Q: An arginine stands on a helix of the target, amid a patch of mostly nonpolar side chains. How does a nanobody fit around it? The protein is a rhodanese-related sulfurtransferase from Gammaproteobacteria.

Target sequence: MIRELLVTEFDLSRDATIWDVRDAKSYAEGHLKGAVNRPIDGLSAEVLAAVPSGEPVYVLCGGGTKAPRAAALLDGFDAGREVVVLTGGTRKAKAEGLPIETGA

Starting nanobody: EVQLVESGGGLVQPGGSLRLSCAASGFLIRYSVMSWVRQAPGKGLEWIGRIDIDGSTDYNPSLKSLVTISRDNSKNTLYLQMNSLRAEDTATYYCARERPVLVGGLVVYAGMDYWGQGTTVTVSS

The two are predicted to dock like this:
Amino acid sequence: MIRELLVTEFDLSRDATIWDVRDAKSYAEGHLKGAVNRPIDGLSAEVLAAVPSGEPVYVLCGGGTKAPRAAALLDGFDAGREVVVLTGGTRKAKAEGLPIETGA
Amino acid sequence: EVQLVESGGGLVQPGGSLRLSCAASGFLIRYSVMSWVRQAPGKGLEWIGRIDIDGSTDYNPSLKSLVTISRDNSKNTLYLQMNSLRAEDTATYYCARERPVLVGGLVVYAGMDYWGQGTTVTVSS
Repeated sequence: MIRELLVTEFDLSRDATIWDVRDAKSYAEGHLKGAVNRPIDGLSAEVLAAVPSGEPVYVLCGGGTKAPRAAALLDGFDAGREVVVLTGGTRKAKAEGLPIETGA
Repeated sequence: EVQLVESGGGLVQPGGSLRLSCAASGFLIRYSVMSWVRQAPGKGLEWIGRIDIDGSTDYNPSLKSLVTISRDNSKNTLYLQMNSLRAEDTATYYCARERPVLVGGLVVYAGMDYWGQGTTVTVSS
């Protein structure tokens, strides 16, 4: 099941599974604090199954279509998994002053 | 549960216009690649076109001057506008959701994973 949430409304203090689906270079240049790099080409049913049962997966990108496409792919791997697109992505997070980290 | 329900079919005169609707439930059209496909009596399936997640459209070249695909994400509804209809456009019209797959690091769309039951358009003088 796919839902959306504006990235600025996401509670960053929570221990959540947050996947930045951009390439490693884009991630290293700046990413939302707490996000782990999971580039689209590395997504699989096995990668998704490693997330504890019942936990939603939050996905973001730069703010375009990468995160929506990744969400659709993940929903195809496990339709029962809640996948949440953080809309606005990294670009919105930077513009609104959310915590941004650099490096791998 | 995924459902696709087409509507708006009926009898139309040659040269006329018609707008078909496809109401989706159980998923968000906003995050899907959606297609229209038709089947004339006694013929195989003919792909009409698609609308991508970003709203861009791609059409069967033989039909692209006659059709426009659009959507309303707030109503979770896909549309097919057809103009200058001819007898040969008589068909059952289906909406379908395209299935995403990962090929060589790219998300591509291969086939349809859900289909509506179709709506029939008859073009007759």

A: Every structure and binding outcome here is computed rather than measured. Numbering is sequential along each chain, with no antibody scheme, and residues belong to the binder unless marked as the target's.

The arginine, target R69, forms a salt bridge with D52 in CDR2 and touches I53 and V107. In CDR1, R30 pairs with target E4, which Y31 also contacts. In CDR3, P100 rests on target A72, and L102 on target D41 and L73.

Q: Does Y31N make this a better or a worse binder?

A: A far worse one, by prediction. Y31 lies against target I2, E4, P68 and V85 and hydrogen-bonds to that glutamate. With asparagine, no reliable bound arrangement emerges. A small polar amide probably suits this largely nonpolar patch poorly.

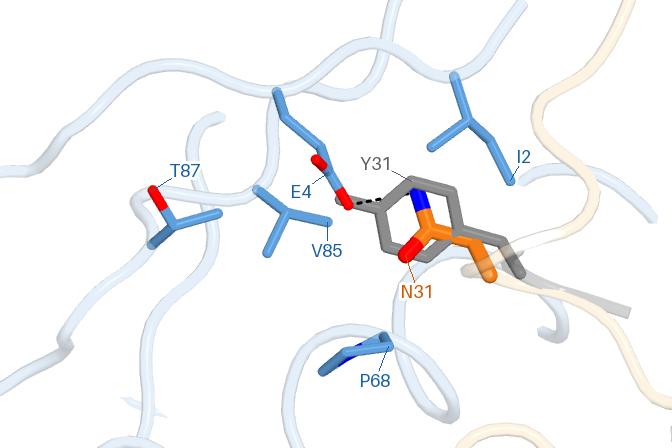
Y31N beside target I2, E4, P68, V85 and T87, with the old side chain gray, the new one orange and target residues blue. Throughout, dashed lines are the polar contacts of just the one model drawn; the text follows the consensus of the predictions, so the two can differ.

Q: What is the verdict on V33R/V101W/V107Q?

A: Unfavourable; predicted binding drops sharply. V107 sits against target I40 and R69, while V33 grazes target R69 and V101 grazes target L73. The variant cannot be placed with confidence. Charge repulsion, added bulk or lost nonpolar contact could each be responsible.

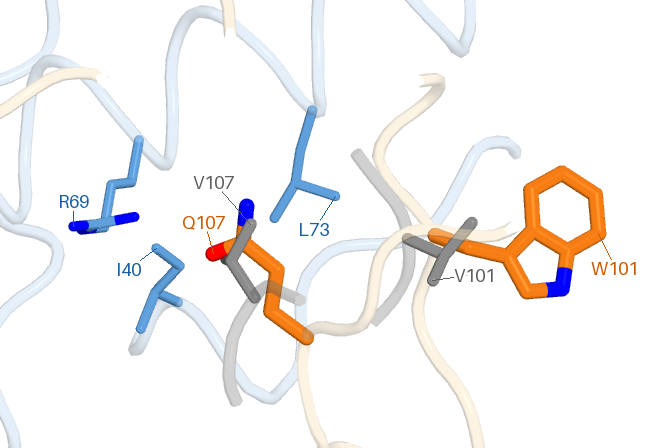
V107Q and V101W with target I40, R69 and L73.

Q: True or false: V33E strengthens binding.

A: False; modelled binding gets weaker. Although valine brushes target R69, glutamate forms no salt bridge or other lasting contact, and V107 loses its hold on that arginine. A nearby opposite charge is apparently not enough.

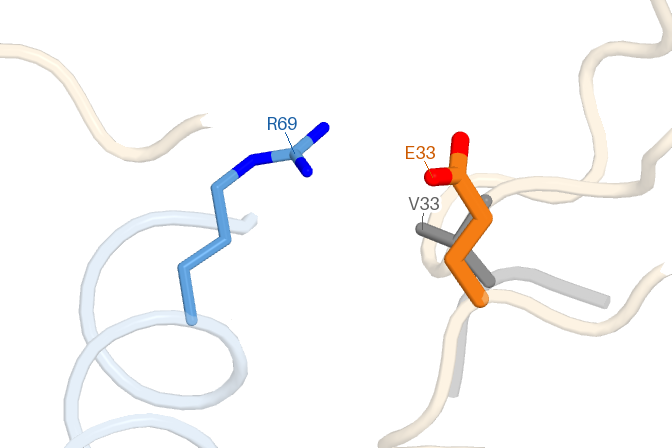
V33E with target R69.

Q: How does Y31V compare with the starting design in affinity?

A: It is predicted to outperform it, and becomes the best design so far. Valine keeps contact with target E4 and P68 but gives up the hydrogen bond and target I2 and V85. Meanwhile, I53 gains target T65. Set beside Y31N, this suggests that nonpolar contact matters more here than the hydrogen bond.

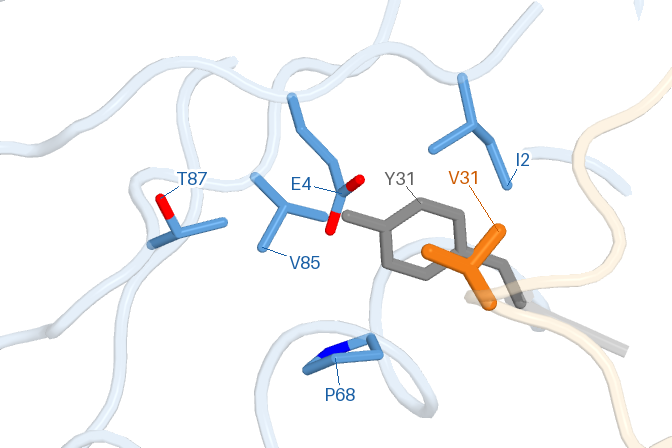
Y31V with target I2, E4, P68, V85 and T87.

Q: With V31 carried forward, is L28N/I53M/V107D likely to reinforce the interaction?

A: No, it is expected to undermine it badly. Beforehand, L28 skims target I2 and R3, I53 covers target T65, P68 and R69, and V107 meets target I40 and R69. Afterwards there is no dependable pose. Putting a charge at position 107 may be costly, but the three effects cannot be separated.

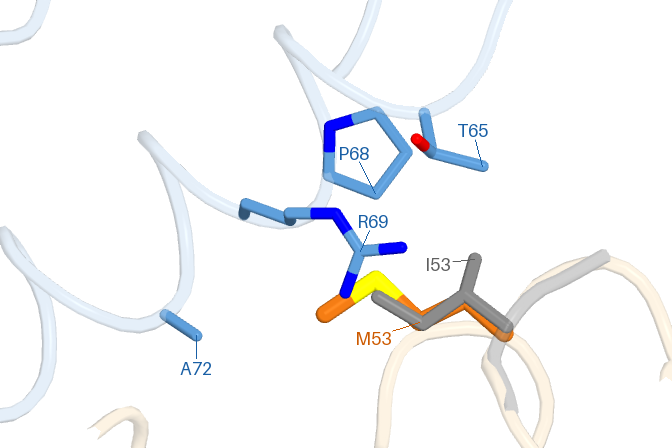
I53M, laid onto the earlier design's pose, with target T65, P68, R69 and A72.

Q: Tell me whether P100M leaves binding better or worse.

A: Worse, in the model. Proline rests on target A72, whereas methionine lies against target R69. Y109 loses its hydrogen bond to that arginine, and V107 loses target I40 and R69. The longer, more flexible residue may unsettle its CDR3 neighbours.

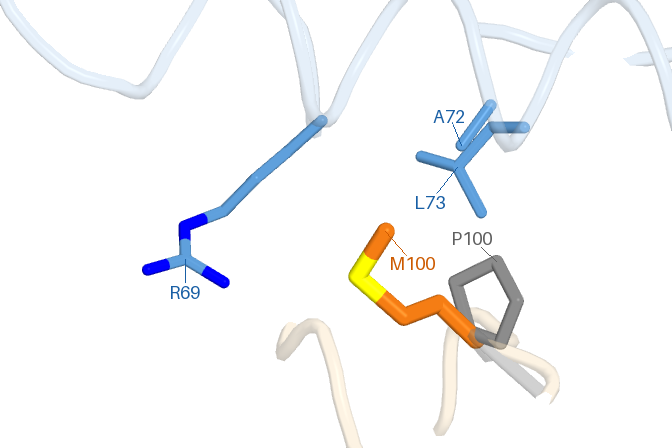
P100M with target R69, A72 and L73.

Q: Does Y109F make a better or a worse binder?

A: Neither; predicted binding stays comparable, and Y109 is retained. Removing the hydroxyl trades a hydrogen bond to target R69 for packing against target A72. V107 shifts from target I40 to target L73, and I53 loses target T65. The gains and losses seem to cancel.

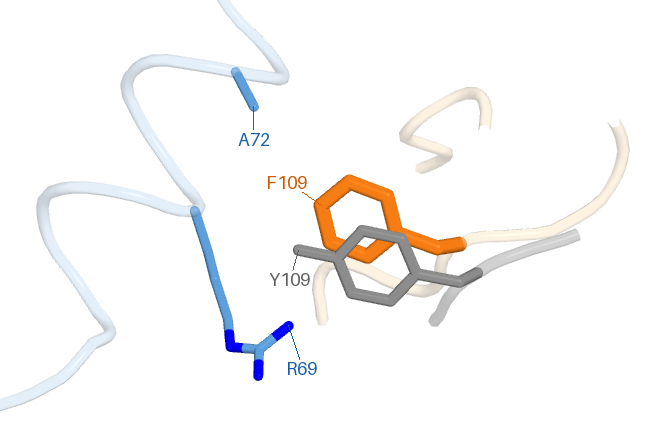
Y109F with target R69 and A72.

Q: What verdict would you give D52Y/D54Y/V107W?

A: Strongly unfavourable for computed binding, with no trustworthy complex. Large rings replace D52, the salt-bridge partner of target R69; D54, which just reaches target T65; and V107, which adjoins target I40 and R69. Lost charge pairing and crowding are both plausible causes.

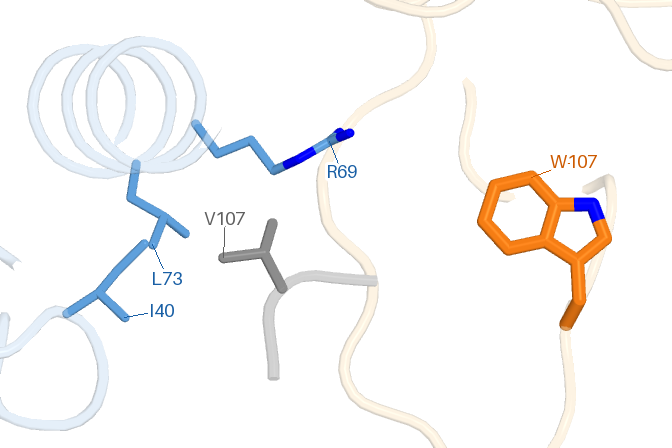
V107W, laid onto the earlier design's pose, with target I40, R69 and L73.

Q: True or false: V33T/D54G/G105Y strengthens binding.

A: False; it is predicted to be much weaker. The original residues only graze target R69, T65 and D41, respectively, yet the variant has no convincing placement. Such light contacts do not explain the loss.

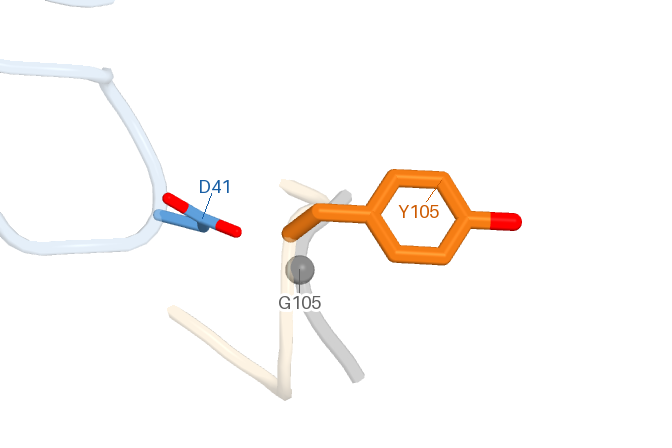
G105Y with target D41.

Q: How does D54S alone compare with the best design so far?

A: Its predicted affinity falls far short. D54 makes only glancing contact with target T65, but serine leaves the pose uncertain. The aspartate might support the shape of CDR2, though the contacts cannot establish that.

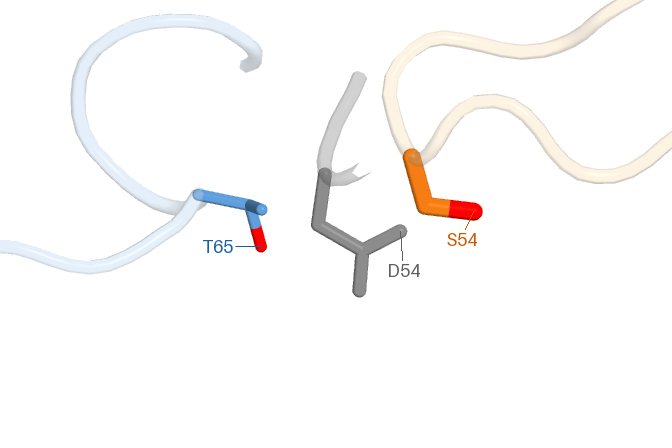
D54S with target T65.

Q: Is V31Y/S32Y/Y109F likely to reinforce the interaction?

A: Yes, greatly, according to the prediction, and it becomes the best design so far. Y31 regains target I2 and V85 and the hydrogen bond to target E4. Where S32 has no stable contact, Y32 lies against target I2 and A72 and hydrogen-bonds to target D75. F109 exchanges the bond to target R69 for contact with target A72, and V107 moves from target I40 to target L73.

The paired tyrosines plausibly cover strand and helix together, with rings for the nonpolar surface and hydroxyls for the acids. S32Y is not tested alone, so the credit goes to the combination.

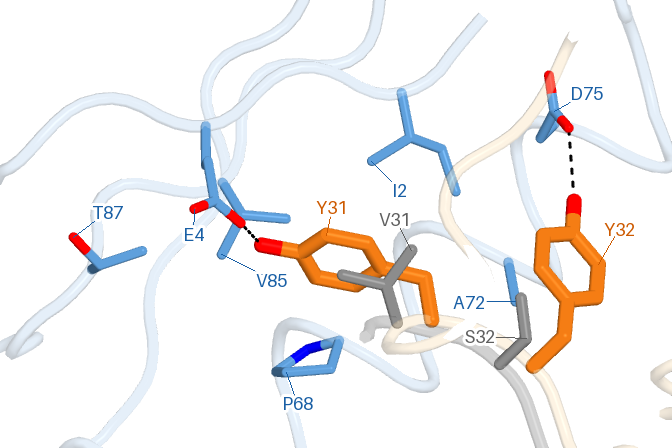
V31Y and S32Y with target I2, E4, P68, A72, D75, V85 and T87.

Q: Building on those three, does Y32W/V101T/L102F leave binding better or worse?

A: Far worse, as modelled, and without a credible pose. Tryptophan lacks the hydroxyl that Y32 can offer target D75, threonine adds polarity near target L73, and phenylalanine needs more room than L102 takes against target D41 and L73. Any of these might contribute.

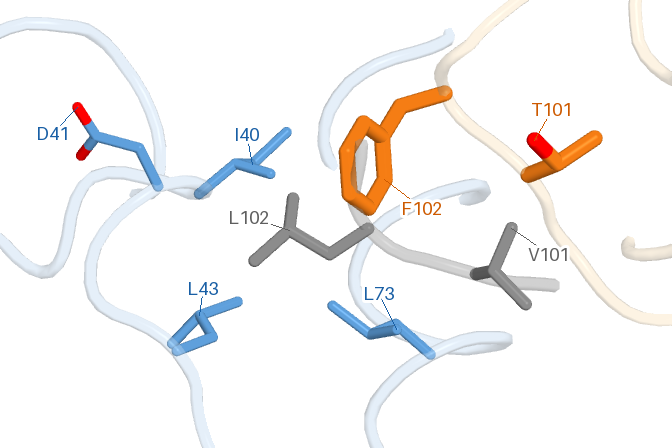
L102F and V101T, laid onto the earlier design's pose, with target I40, D41, L43 and L73.

Q: Does L102V give a better or a worse binder?

A: A worse one, by prediction. Valine keeps target L73 but touches target I40 in place of target D41. V107 also picks up target I40, while Y32 loses target I2 and I53 loses target T65. Leucine's longer reach may help keep the other loops seated.

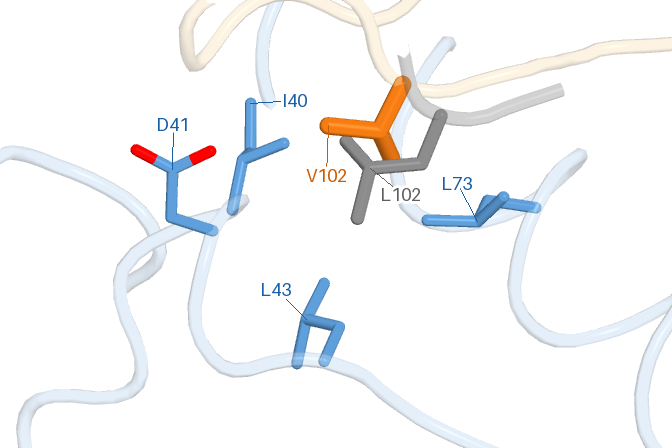
L102V with target I40, D41, L43 and L73.

Q: What is your verdict on V103R?

A: Neutral; computed binding is flat, and V103 stays. Neither side chain makes a lasting contact from this CDR3 position, which probably explains why the charge is tolerated.

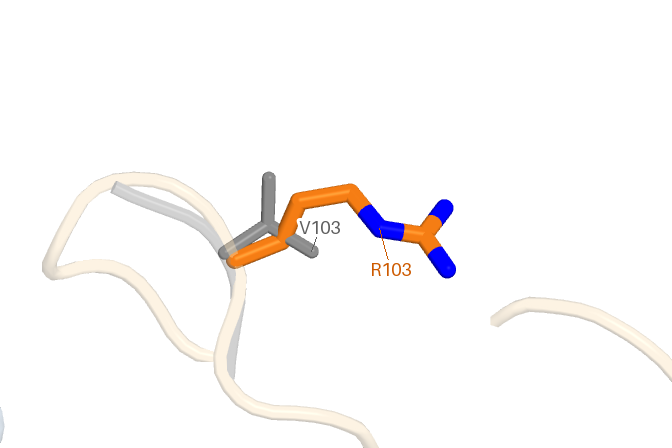
V103R, with no target residue close enough to draw.

Q: True or false: I53Y/L102I/F109Y strengthens binding.

A: False; predicted binding weakens greatly. Y53 keeps target T65 and P68 but loses target R69. I102 adds target L43 to leucine's contacts, and Y109 leaves target A72 to hydrogen-bond with target R69. V107 gains target I40 but loses target R69 and L73. Thinner packing around the arginine may outweigh the restored bond, though no single substitution can be blamed.

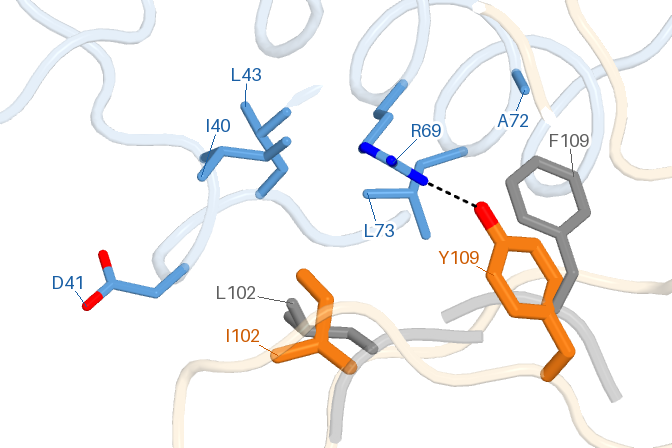
L102I and F109Y with target I40, D41, L43, R69, A72 and L73.

Q: How does M112F compare with the best design so far?

A: It matches it closely in predicted affinity and is not carried forward. Neither methionine nor phenylalanine steadily touches the target from this part of CDR3, so the ring seems to have nothing to add.

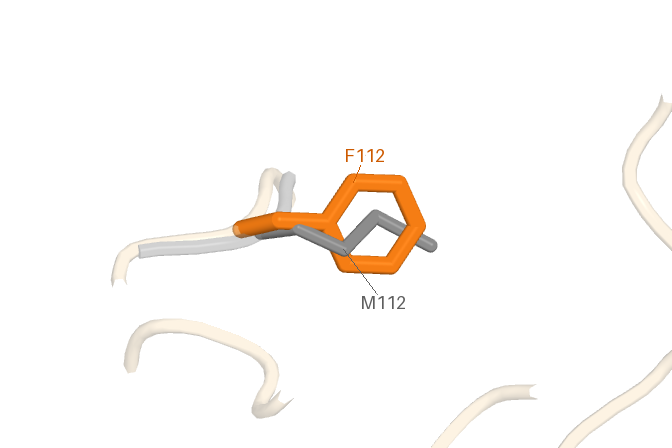
M112F, with no target residue near enough to show.

Q: Which design comes out best overall?

A: The one from V31Y/S32Y/Y109F, predicted to bind far better than the start, with a confidently modelled interface. Because position 31 returns to tyrosine, its net change is S32Y/Y109F.

Final sequence: EVQLVESGGGLVQPGGSLRLSCAASGFLIRYYVMSWVRQAPGKGLEWIGRIDIDGSTDYNPSLKSLVTISRDNSKNTLYLQMNSLRAEDTATYYCARERPVLVGGLVVFAGMDYWGQGTTVTVSS

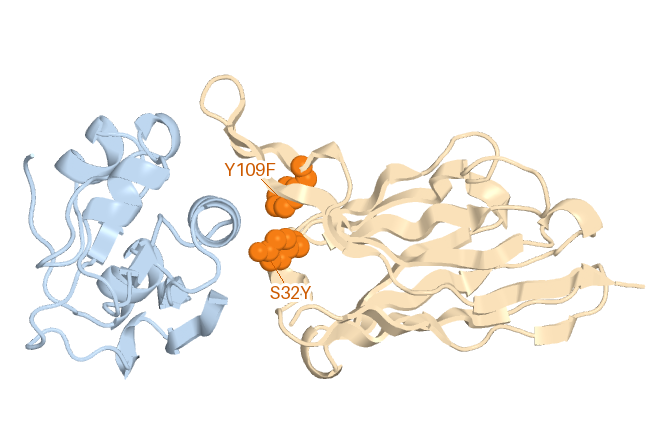
The whole final complex, with the target pale blue, the binder pale orange and side chains that differ from the start as orange spheres.

Q: So what does this target want from a binder?

A: The predictions favour surrounding target R69 with an acidic partner, D52, and branched nonpolar side chains, I53 and V107. At the target's strands, they favour R30 paired with target E4 and nonpolar surface at position 31, from valine or tyrosine. The best combination has Y31 alongside Y32, which reaches target D75. P100, L102 and F109 cover the helical patch at target A72 and L73, although tyrosine at 109 does about as well when compared alone.

The predictions disfavour asparagine at 31, glutamate at 33, methionine at 100 and valine at 102, as well as every tested combination that replaces V107. Positions 103 and 112 tolerate the substitutions tried, without gain. Light contact does not always mean freedom to change, however: the models favour keeping D54, even though it scarcely meets the target.